Side-chain replacements in an antibody Fv modelled against a winged helix-turn-helix regulator

The target was a winged helix-turn-helix transcriptional regulator from Desulfitobacteriaceae, possibly one domain of the full protein. Its site was mostly helical, with an adjoining loop and strands, and mixed hydrophobic and charged side chains.

Target sequence: MITEDSKIIYKHMMTFMGLFHEKFVQPFRSELAPHSNLKKNHFKIINILFIEKTLTLTEISKALDIEKGSLTSLIDNLVEREMVIRSNDPNDRRKQLISLSPKGQEEMVRIIDFYIDKMSEYLERFEREEVKEFRSNLEKSVDFLKKL

Starting Fv: VH: QVQLPESGPRLVKPSETLSLTCSVSGESINRGYVEWTWIRQHPGKGLEWIGNINYRGHTIYSPSLKTRLTISIDTSKNQFYLRLNSATAADTAVYYCARVGVVPTFGGFPGDRTVVWGQGTTVTVSS VL: DIVMTQSPLSLPVTPGEPASISCRSSQSGPKSKYFSPFDWYLQKPGQSPQLLIYLASFRASGVPDRFSGSGSGTYFTLKISRVEAEDVGVYYCMQEIQHIPTFGQGTKVEIK

Predicted complex (target, then binder):
């Protein structure tokens, strides 16, 4: 009984992720990403730094599952492009602290605006009440997952 | 669920060190996406952010307090700490600890912001 | 330091009426069509502060629909569409443009 619910919930979550990728991630890659000088892993780094503000190289490597050698090269490139700032941890000189620059923050804002604009495009043809119901259902689902 | 009681001496003499403990219950302090934060409120005045620390020990300090300020964390005790050296009467305030977090999201879009405050403890700096 | 200036500092209200509080930042944040790194907090009498609005316009979990935030650049507004008695307290805006938050002075909202 609980196993049947688990199976159905998992299927819907995987389907939701697939649809999000098709409707949002693919257009981002085709419409916005080619106009930047940034690669896929650069965007991943910028994203996590926007949320976490400051991370060590080791923390980024673990969170994004990027090998440290490759990550060092990516971070060096982002510093050269003035997208991130590197500093030393005053409590542990062996640790490098990585954060977004003002330019990196602006790029992240551009990405988020793109996603919201894309959602607005999709929602234009739907009735307002249907959109409100979808918003409410998402809210309930997110609230449930926060309990886990 | 998450609670953050503040504790420590309520009276501190001038030039001594103000020391406070925030004890976190209902959640492990050893987690990402949270800034374990100190904020104070001076008598009859507004809020002043002091600084924060994450579970790995990385700190950010208010520039006005930086030279006197140490924030530290002990994940095994589920606690984080405030030390403010060379206390003066200007440091008299209600001190709050807070859990400032964001729900992680896929793709870097900002998640729900969550902030839980302790109930506050009054510290008086007076001879 | 980025200075946040609130207006008004005192706001007497009648329950059922709308209320509006503004906040001006000495510096602009990153340009966005939809959000900025500005929060609103409420401290009810005898309580710790609580988050109302984050990123200028997103309501925190559990915050009633009568609260809304808006603004961009250096000017931000918190609106309460119909004030209730439980809404009294001190409202603070806060910026996080450069990772070091600063608060406005507070706006005391109280019943006339």
């Amino acid at each position: 009984m609980i196993t049947e619910d688990s199976k159905i919930i998992y299927k819907h979550m995987m389907t939701f992720m697939g649809l999000f990728h098709e409707k949002f991630v693919q257009p981002f890659r085709s419409e916005l990403a080619p106009h930047s000088n940034l690669k896929k892993n650069h965007f991943k780094i910028i994203n996590i730094l926007f949320i976490e503000k400051t991370l060590t190289l080791t923390e980024i490597s673990k969170a994004l599952d990027i090998e440290k050698g490759s990550l060092t090269s990516l971070i060096d490139n982002l510093v050269e492009r003035e997208m991130v700032i590197r500093s030393n941890d005053p409590n542990d000189r062996r640790k490098q602290l990585i954060s977004l620059s003002p330019k990196g923050q602006e790029e992240m804002v551009r990405i988020i605006d793109f996603y919201i604009d894309k959602m607005s495009e999709y929602l234009e043809r739907f009735e307002r009440e249907e959109v409100k119901e979808f918003r409410s259902n998402l809210e309930k689902s997110v609230d449930f997952l926060k309990k886990l | 669920q998450v609670q953050l009681p503040e504790s420590g001496p309520r009276l501190v003499k001038p030039s001594e060190t103000l020391s406070l403990t925030c004890s976190v219950s209902g959640e492990s302090i050893n987690r990402g996406y949270v800034e374990w934060t100190w904020i104070r409120q001076h008598p009859g005045k507004g809020l002043e952010w002091i600084g924060n620390i994450n579970y790995r020990g990385h700190t950010i300090y208010s520039p006005s307090l930086k030279t006197r300020l140490t924030i530290s964390i002990d994940t095994s005790k589920n606690q984080f700490y405030l030390r403010l050296n060379s206390a003066t009467a200007a440091d008299t305030a209600v001190y709050y600890c807070a859990r400032v977090g964001v729900v992680p999201t896929f793709g870097g879009f900002p998640g729900d912001r969550t902030v839980v405050w302790g109930q506050g403890t009054t510290v008086t700096v007076s001879s | 330091d980025i200075v946040m200036t609130q207006s008004p500092l005192s706001l007497p209200v009648t329950p059922g009426e709308p209320a509006s509080i503004s906040c001006r930042s000495s510096q602009s944040g990153p340009k966005s069509k939809y959000f900025s790194p500005f929060d609103w907090y409420l401290q009810k009498p005898g309580q710790s502060p609580q988050l109302l609005i984050y990123l200028a316009s997103f309501r925190a979990s559990g915050v009633p629909d009568r609260f809304s935030g808006s603004g961009s650049g250096t000017y931000f507004t918190l609106k309460i569409s119909r004030v209730e008695a439980e809404d009294v307290g001190v409202y603070y805006c806060m910026q996080e443009i450069q990772h070091i938050p600063t608060f406005g002075q507070g706006t005391k909202v109280e019943i006339k």

Residues were numbered sequentially along each chain, not by an antibody scheme. All structures and effects on binding were computed, so they are plausible estimates rather than measurements.

The first candidate, heavy-chain Phe109Leu + light-chain Lys31Ser + Tyr34Trp, ranked level with the starting design, which remained the incumbent. Leu109 kept target Ile112 and added Phe20 and Tyr115, while Ser31, like the lysine, only grazed target Val109. Trp34 preserved the tyrosine's packing and hydrogen bond to target Asp117, and also reached Ser120.

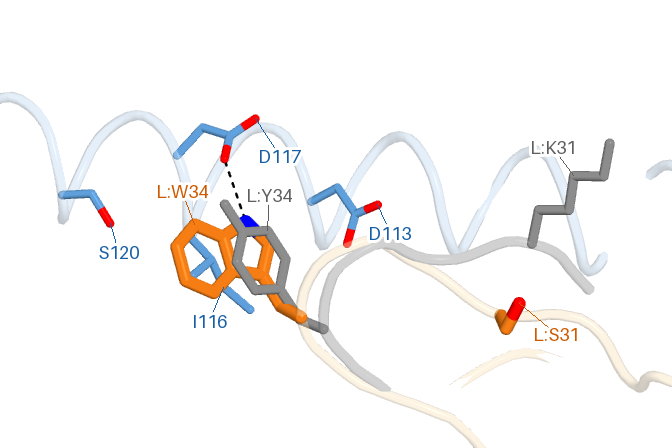
Light-chain Tyr34Trp and Lys31Ser near target Asp113, Ile116, Asp117 and Ser120, with old side chains gray, new ones orange and target residues blue. Throughout, dashed lines are the polar contacts of just the one model drawn; only those that persist from model to model count as bonds in the text.

Heavy-chain Arg56Tyr, in CDR-H2, ranked higher and became the incumbent. Tyrosine gave up the salt bridge to target Glu59 but still packed against it. In CDR-H3, Phe106 gained contact with target Phe20, and Gly108 a backbone hydrogen bond to target Asn47. The benefit may therefore have been indirect.

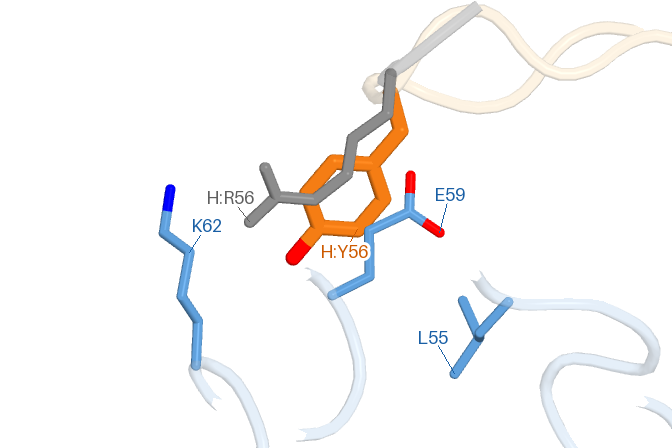
Heavy-chain Arg56Tyr beside target Leu55, Glu59 and Lys62.

With heavy-chain Val103Thr + light-chain Pro30Asp + Ser32Asn, predicted affinity fell. Thr103 packed more closely on target Lys146, but Asp30 lost the proline's contact with target Val109, and Asn32 lay against Val109 instead of hydrogen-bonding to target Asp113. The pose shifted, and light-chain Lys33 and Tyr34 lost polar bonds to target Asp113 and Asp117.

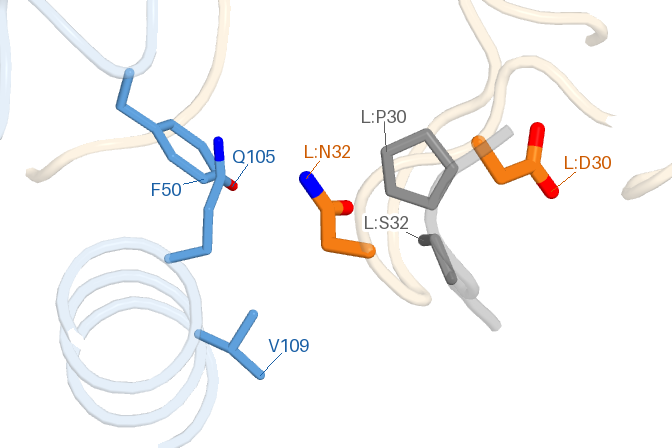
Light-chain Ser32Asn and Pro30Asp near target Phe50, Gln105 and Val109, with the old binder superimposed on the new pose.

Light-chain Ser32Asn alone also ranked lower. The serine's hydrogen bond to target Asp113 again gave way to packing on Val109, and the backbone bond from light-chain Lys33 to Asp113 disappeared. A small hydroxyl side chain apparently suited this part of CDR-L1 better than a longer amide.

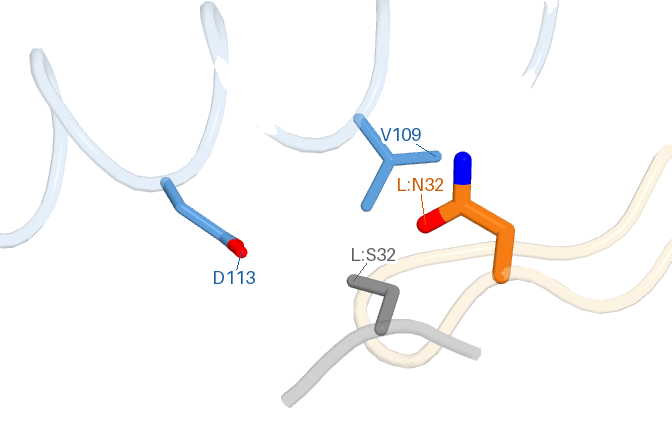
Light-chain Ser32Asn beside target Val109 and Asp113.

The modelled interface deteriorated sharply with heavy-chain Tyr56Lys + Asp112Trp + light-chain Tyr34Leu. The original residues had engaged target Glu59, Lys146 and the helix around Asp117, respectively. No reliable pose emerged, so the loss could not be traced to any one replacement.

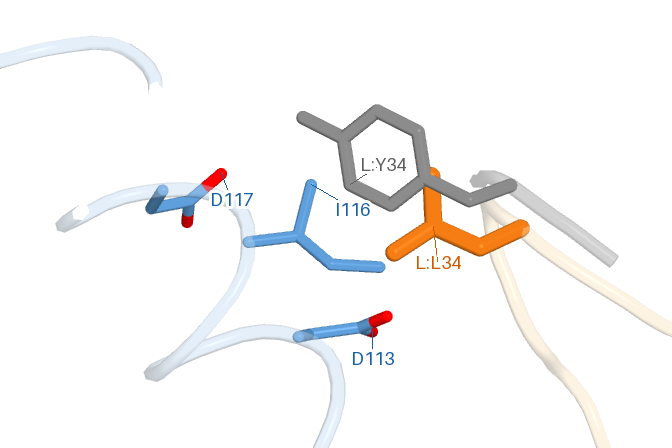
Light-chain Tyr34Leu with target Asp113, Ile116 and Asp117.

Heavy-chain Thr105Tyr + light-chain Phe35Leu left predicted affinity essentially unchanged and was not kept. Thr105 had only brushed target Asn47, and Tyr105 found no stable partner. The smaller Leu35 held target Ile112 but released Val109.

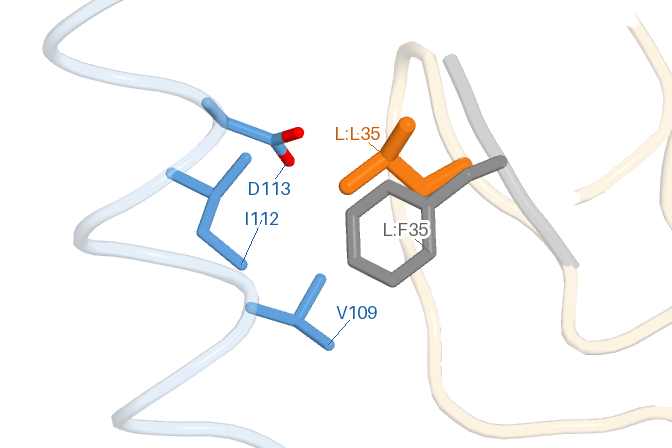
Light-chain Phe35Leu near target Val109, Ile112 and Asp113.

Heavy-chain Tyr56Thr + light-chain Ser32Asn was expected to reduce affinity. Thr56 kept the packing on target Glu59 and added a hydrogen bond, but Asn32 repeated the losses at target Asp113, which could have accounted for the decline by themselves.

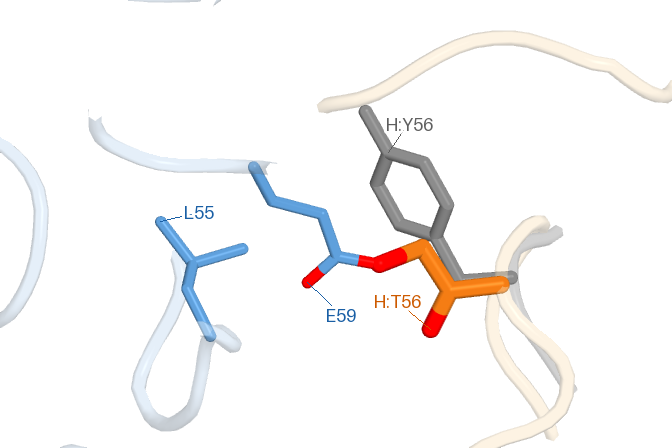
Heavy-chain Tyr56Thr beside target Leu55 and Glu59.

Light-chain Lys31Leu + Ser32Asn ranked below the incumbent. Position 31 stayed peripheral, skimming target Val109. Asn32 now packed on target Val109 and Asp113 but still lacked the serine's hydrogen bond, suggesting that proximity was no substitute for it.

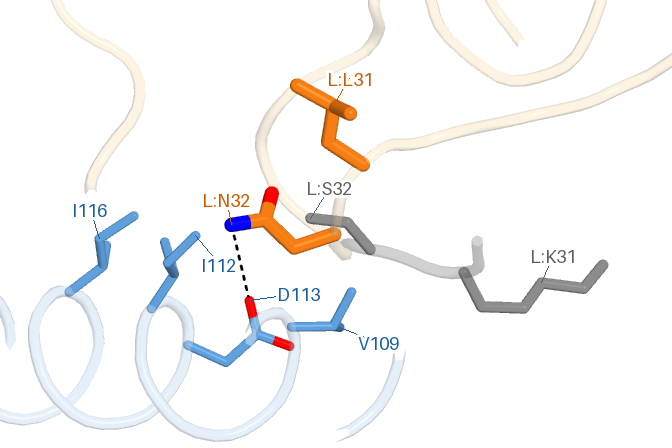
Light-chain Ser32Asn and Lys31Leu near target Val109, Ile112, Asp113 and Ile116.

With heavy-chain Glu35Gln + light-chain Phe35Leu, the modelled interface improved, and both replacements were carried forward. Gln35, in CDR-H1, still packed on target Lys53 but exchanged that salt bridge for a hydrogen bond to the backbone of target Glu52. Unlike a carboxylate, its amide can donate to a backbone carbonyl. Heavy-chain Asn54 also gained bonds to the backbone of target Glu52 and Thr54, while Leu35 lay on target Ile112 and Ile116. Phe35Leu had brought no gain in its earlier pairing, which pointed toward the glutamine without isolating it.

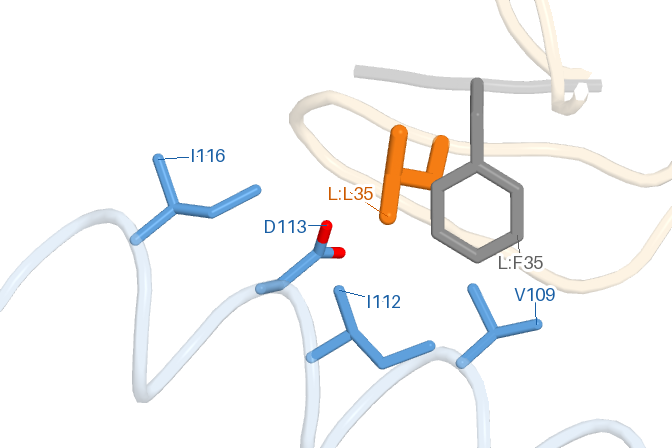
Light-chain Phe35Leu near target Val109, Ile112, Asp113 and Ile116.

Heavy-chain Tyr56Pro + Gly107Phe + Thr114Gly ranked about the same, and the incumbent stood. Pro56 retained target Leu55 and Glu59 but lost Glu52, and Gly114 dropped a marginal contact with target Lys146. Phe107 reached target Phe20 and Val25, which the glycine had not. Gains and losses may have cancelled.

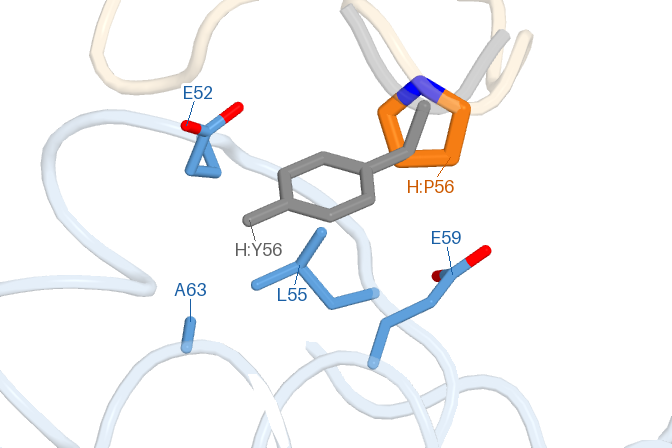
Heavy-chain Tyr56Pro near target Glu52, Leu55, Glu59 and Ala63.

Predicted affinity fell steeply with heavy-chain Gln35Ser + His58Gln + Thr114Gln. Ser35, presumably too short, no longer reached target Glu52 or Lys53, and heavy-chain Asn54 also lost its bond to Glu52. Gln58 kept target Thr54 but not the histidine's hydrogen bond to Glu59, while position 114 stayed marginal. The weakened polar network was the likely cause.

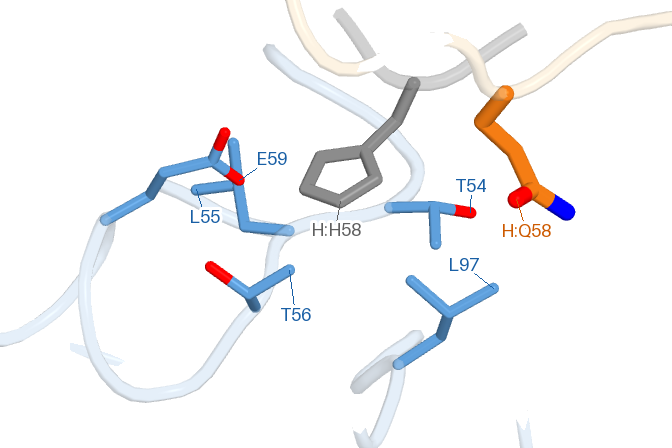
Heavy-chain His58Gln near target Thr54, Leu55, Thr56, Glu59 and Leu97.

Heavy-chain Val34His + Tyr56Ile + light-chain Tyr34Val ranked far lower. His34, like the valine it replaced, scarcely met target Glu52, and Ile56 kept only target Glu59. Light-chain Val34 kept target Ile116 but lost Asp113 and Asp117. Heavy-chain Asn54 also lost its bonds to the target backbone, so both chains had given up contacts.

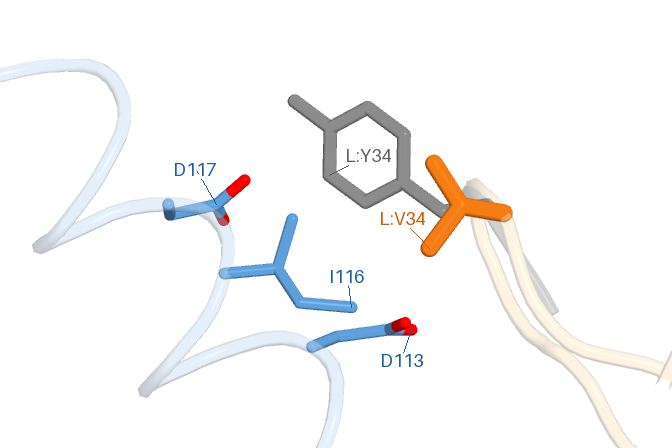
Light-chain Tyr34Val beside target Asp113, Ile116 and Asp117.

Light-chain Tyr34Ile made no appreciable difference to predicted affinity and was not adopted. Isoleucine likewise retained only target Ile116, losing the hydrogen bonds to Asp113 and Asp117. Those bonds thus seemed dispensable, and their loss alone probably did not explain the preceding decline.

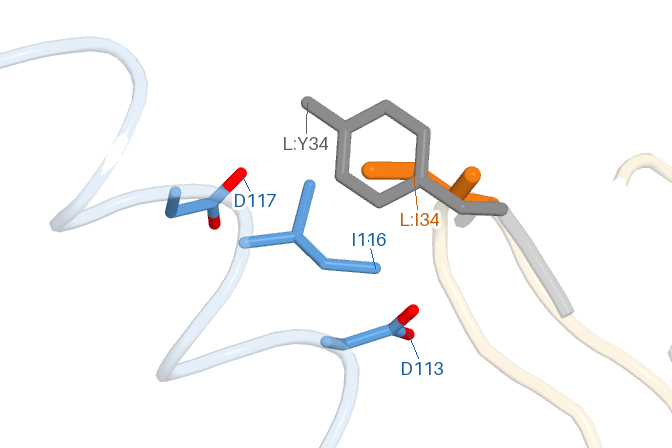
Light-chain Tyr34Ile beside target Asp113, Ile116 and Asp117.

The modelled interface deteriorated with heavy-chain Asp112Trp + Thr114Tyr + light-chain Pro30Asn. Trp112 packed on target Lys146 but could not form the aspartate's salt bridge, and Tyr114 made no lasting contact. Position 30 moved from target Glu106 to Val109. The lost charge pairing was a plausible contributor.

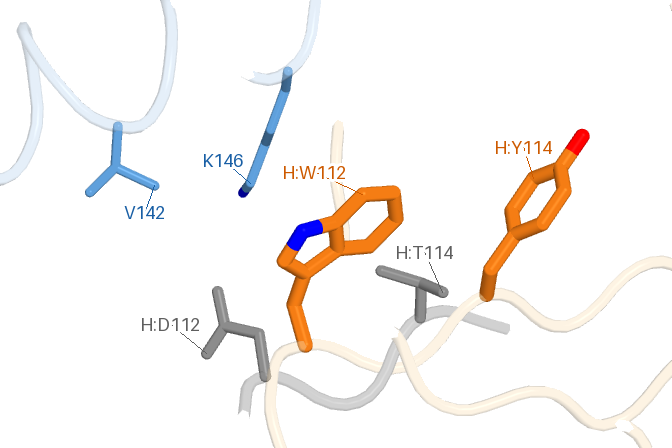
Heavy-chain Asp112Trp and Thr114Tyr near target Val142 and Lys146.

Heavy-chain Arg113Lys + Thr114Glu + light-chain Pro37Leu was expected to enhance affinity and became the incumbent. Position 113 had no consistent target contact before or after. Glu114 turned a glancing contact with target Lys146 into a salt bridge, and Leu37 reached target Phe50 and Gln105, which the proline had not. Light-chain Phe58 also gained target Ile112. The added charge pairing, the added packing or both could have been responsible.

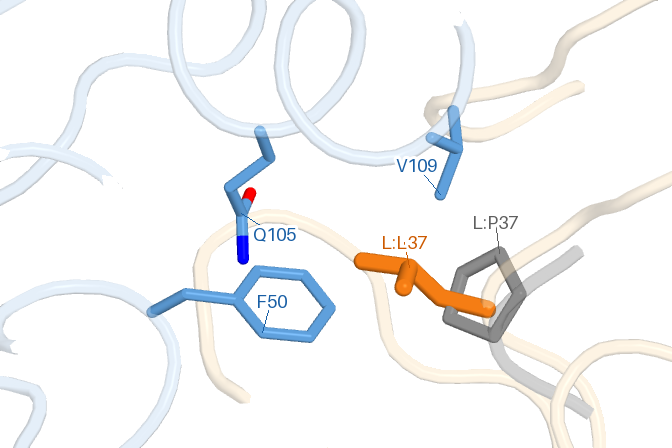
Light-chain Pro37Leu near target Phe50, Gln105 and Val109.

This candidate was the best overall and ranked far above the start, with a confidently predicted interface. It carried heavy-chain Glu35Gln + Arg56Tyr + Arg113Lys + Thr114Glu and light-chain Phe35Leu + Pro37Leu.

Final Fv: VH: QVQLPESGPRLVKPSETLSLTCSVSGESINRGYVQWTWIRQHPGKGLEWIGNINYYGHTIYSPSLKTRLTISIDTSKNQFYLRLNSATAADTAVYYCARVGVVPTFGGFPGDKEVVWGQGTTVTVSS VL: DIVMTQSPLSLPVTPGEPASISCRSSQSGPKSKYLSLFDWYLQKPGQSPQLLIYLASFRASGVPDRFSGSGSGTYFTLKISRVEAEDVGVYYCMQEIQHIPTFGQGTKVEIK

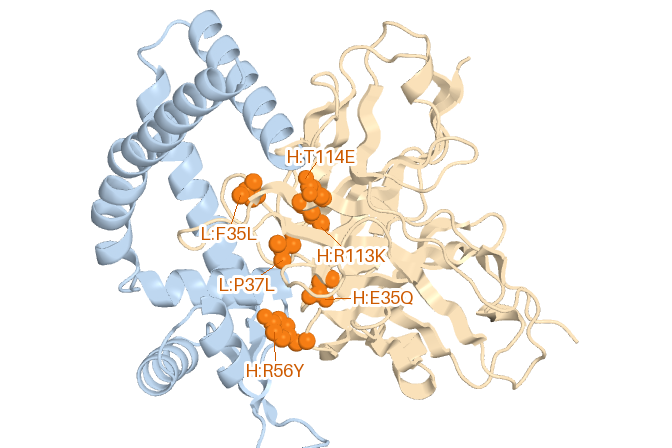
The final complex, with the target pale blue, the binder pale orange and side chains differing from the start as orange spheres.

Overall, the predictions favored polar partners for the target's Glu52 to Glu59 segment: amides at heavy-chain 35 and 54 for its backbone, histidine at 58 for Glu59, and tyrosine over arginine at 56. They favored acidic residues at heavy-chain 112 and 114 for target Lys146, serine at light-chain 32 for target Asp113, and nonpolar residues at light-chain 35 and 37 for target Ile112, Ile116 and Phe50. Light-chain 34 tolerated tyrosine, tryptophan or isoleucine, each touching target Ile116. The clearest replacement to avoid was light-chain Ser32Asn. Shortening heavy-chain Gln35, replacing heavy-chain His58 and removing the charge of heavy-chain Asp112 also appeared unfavorable, though only in combinations.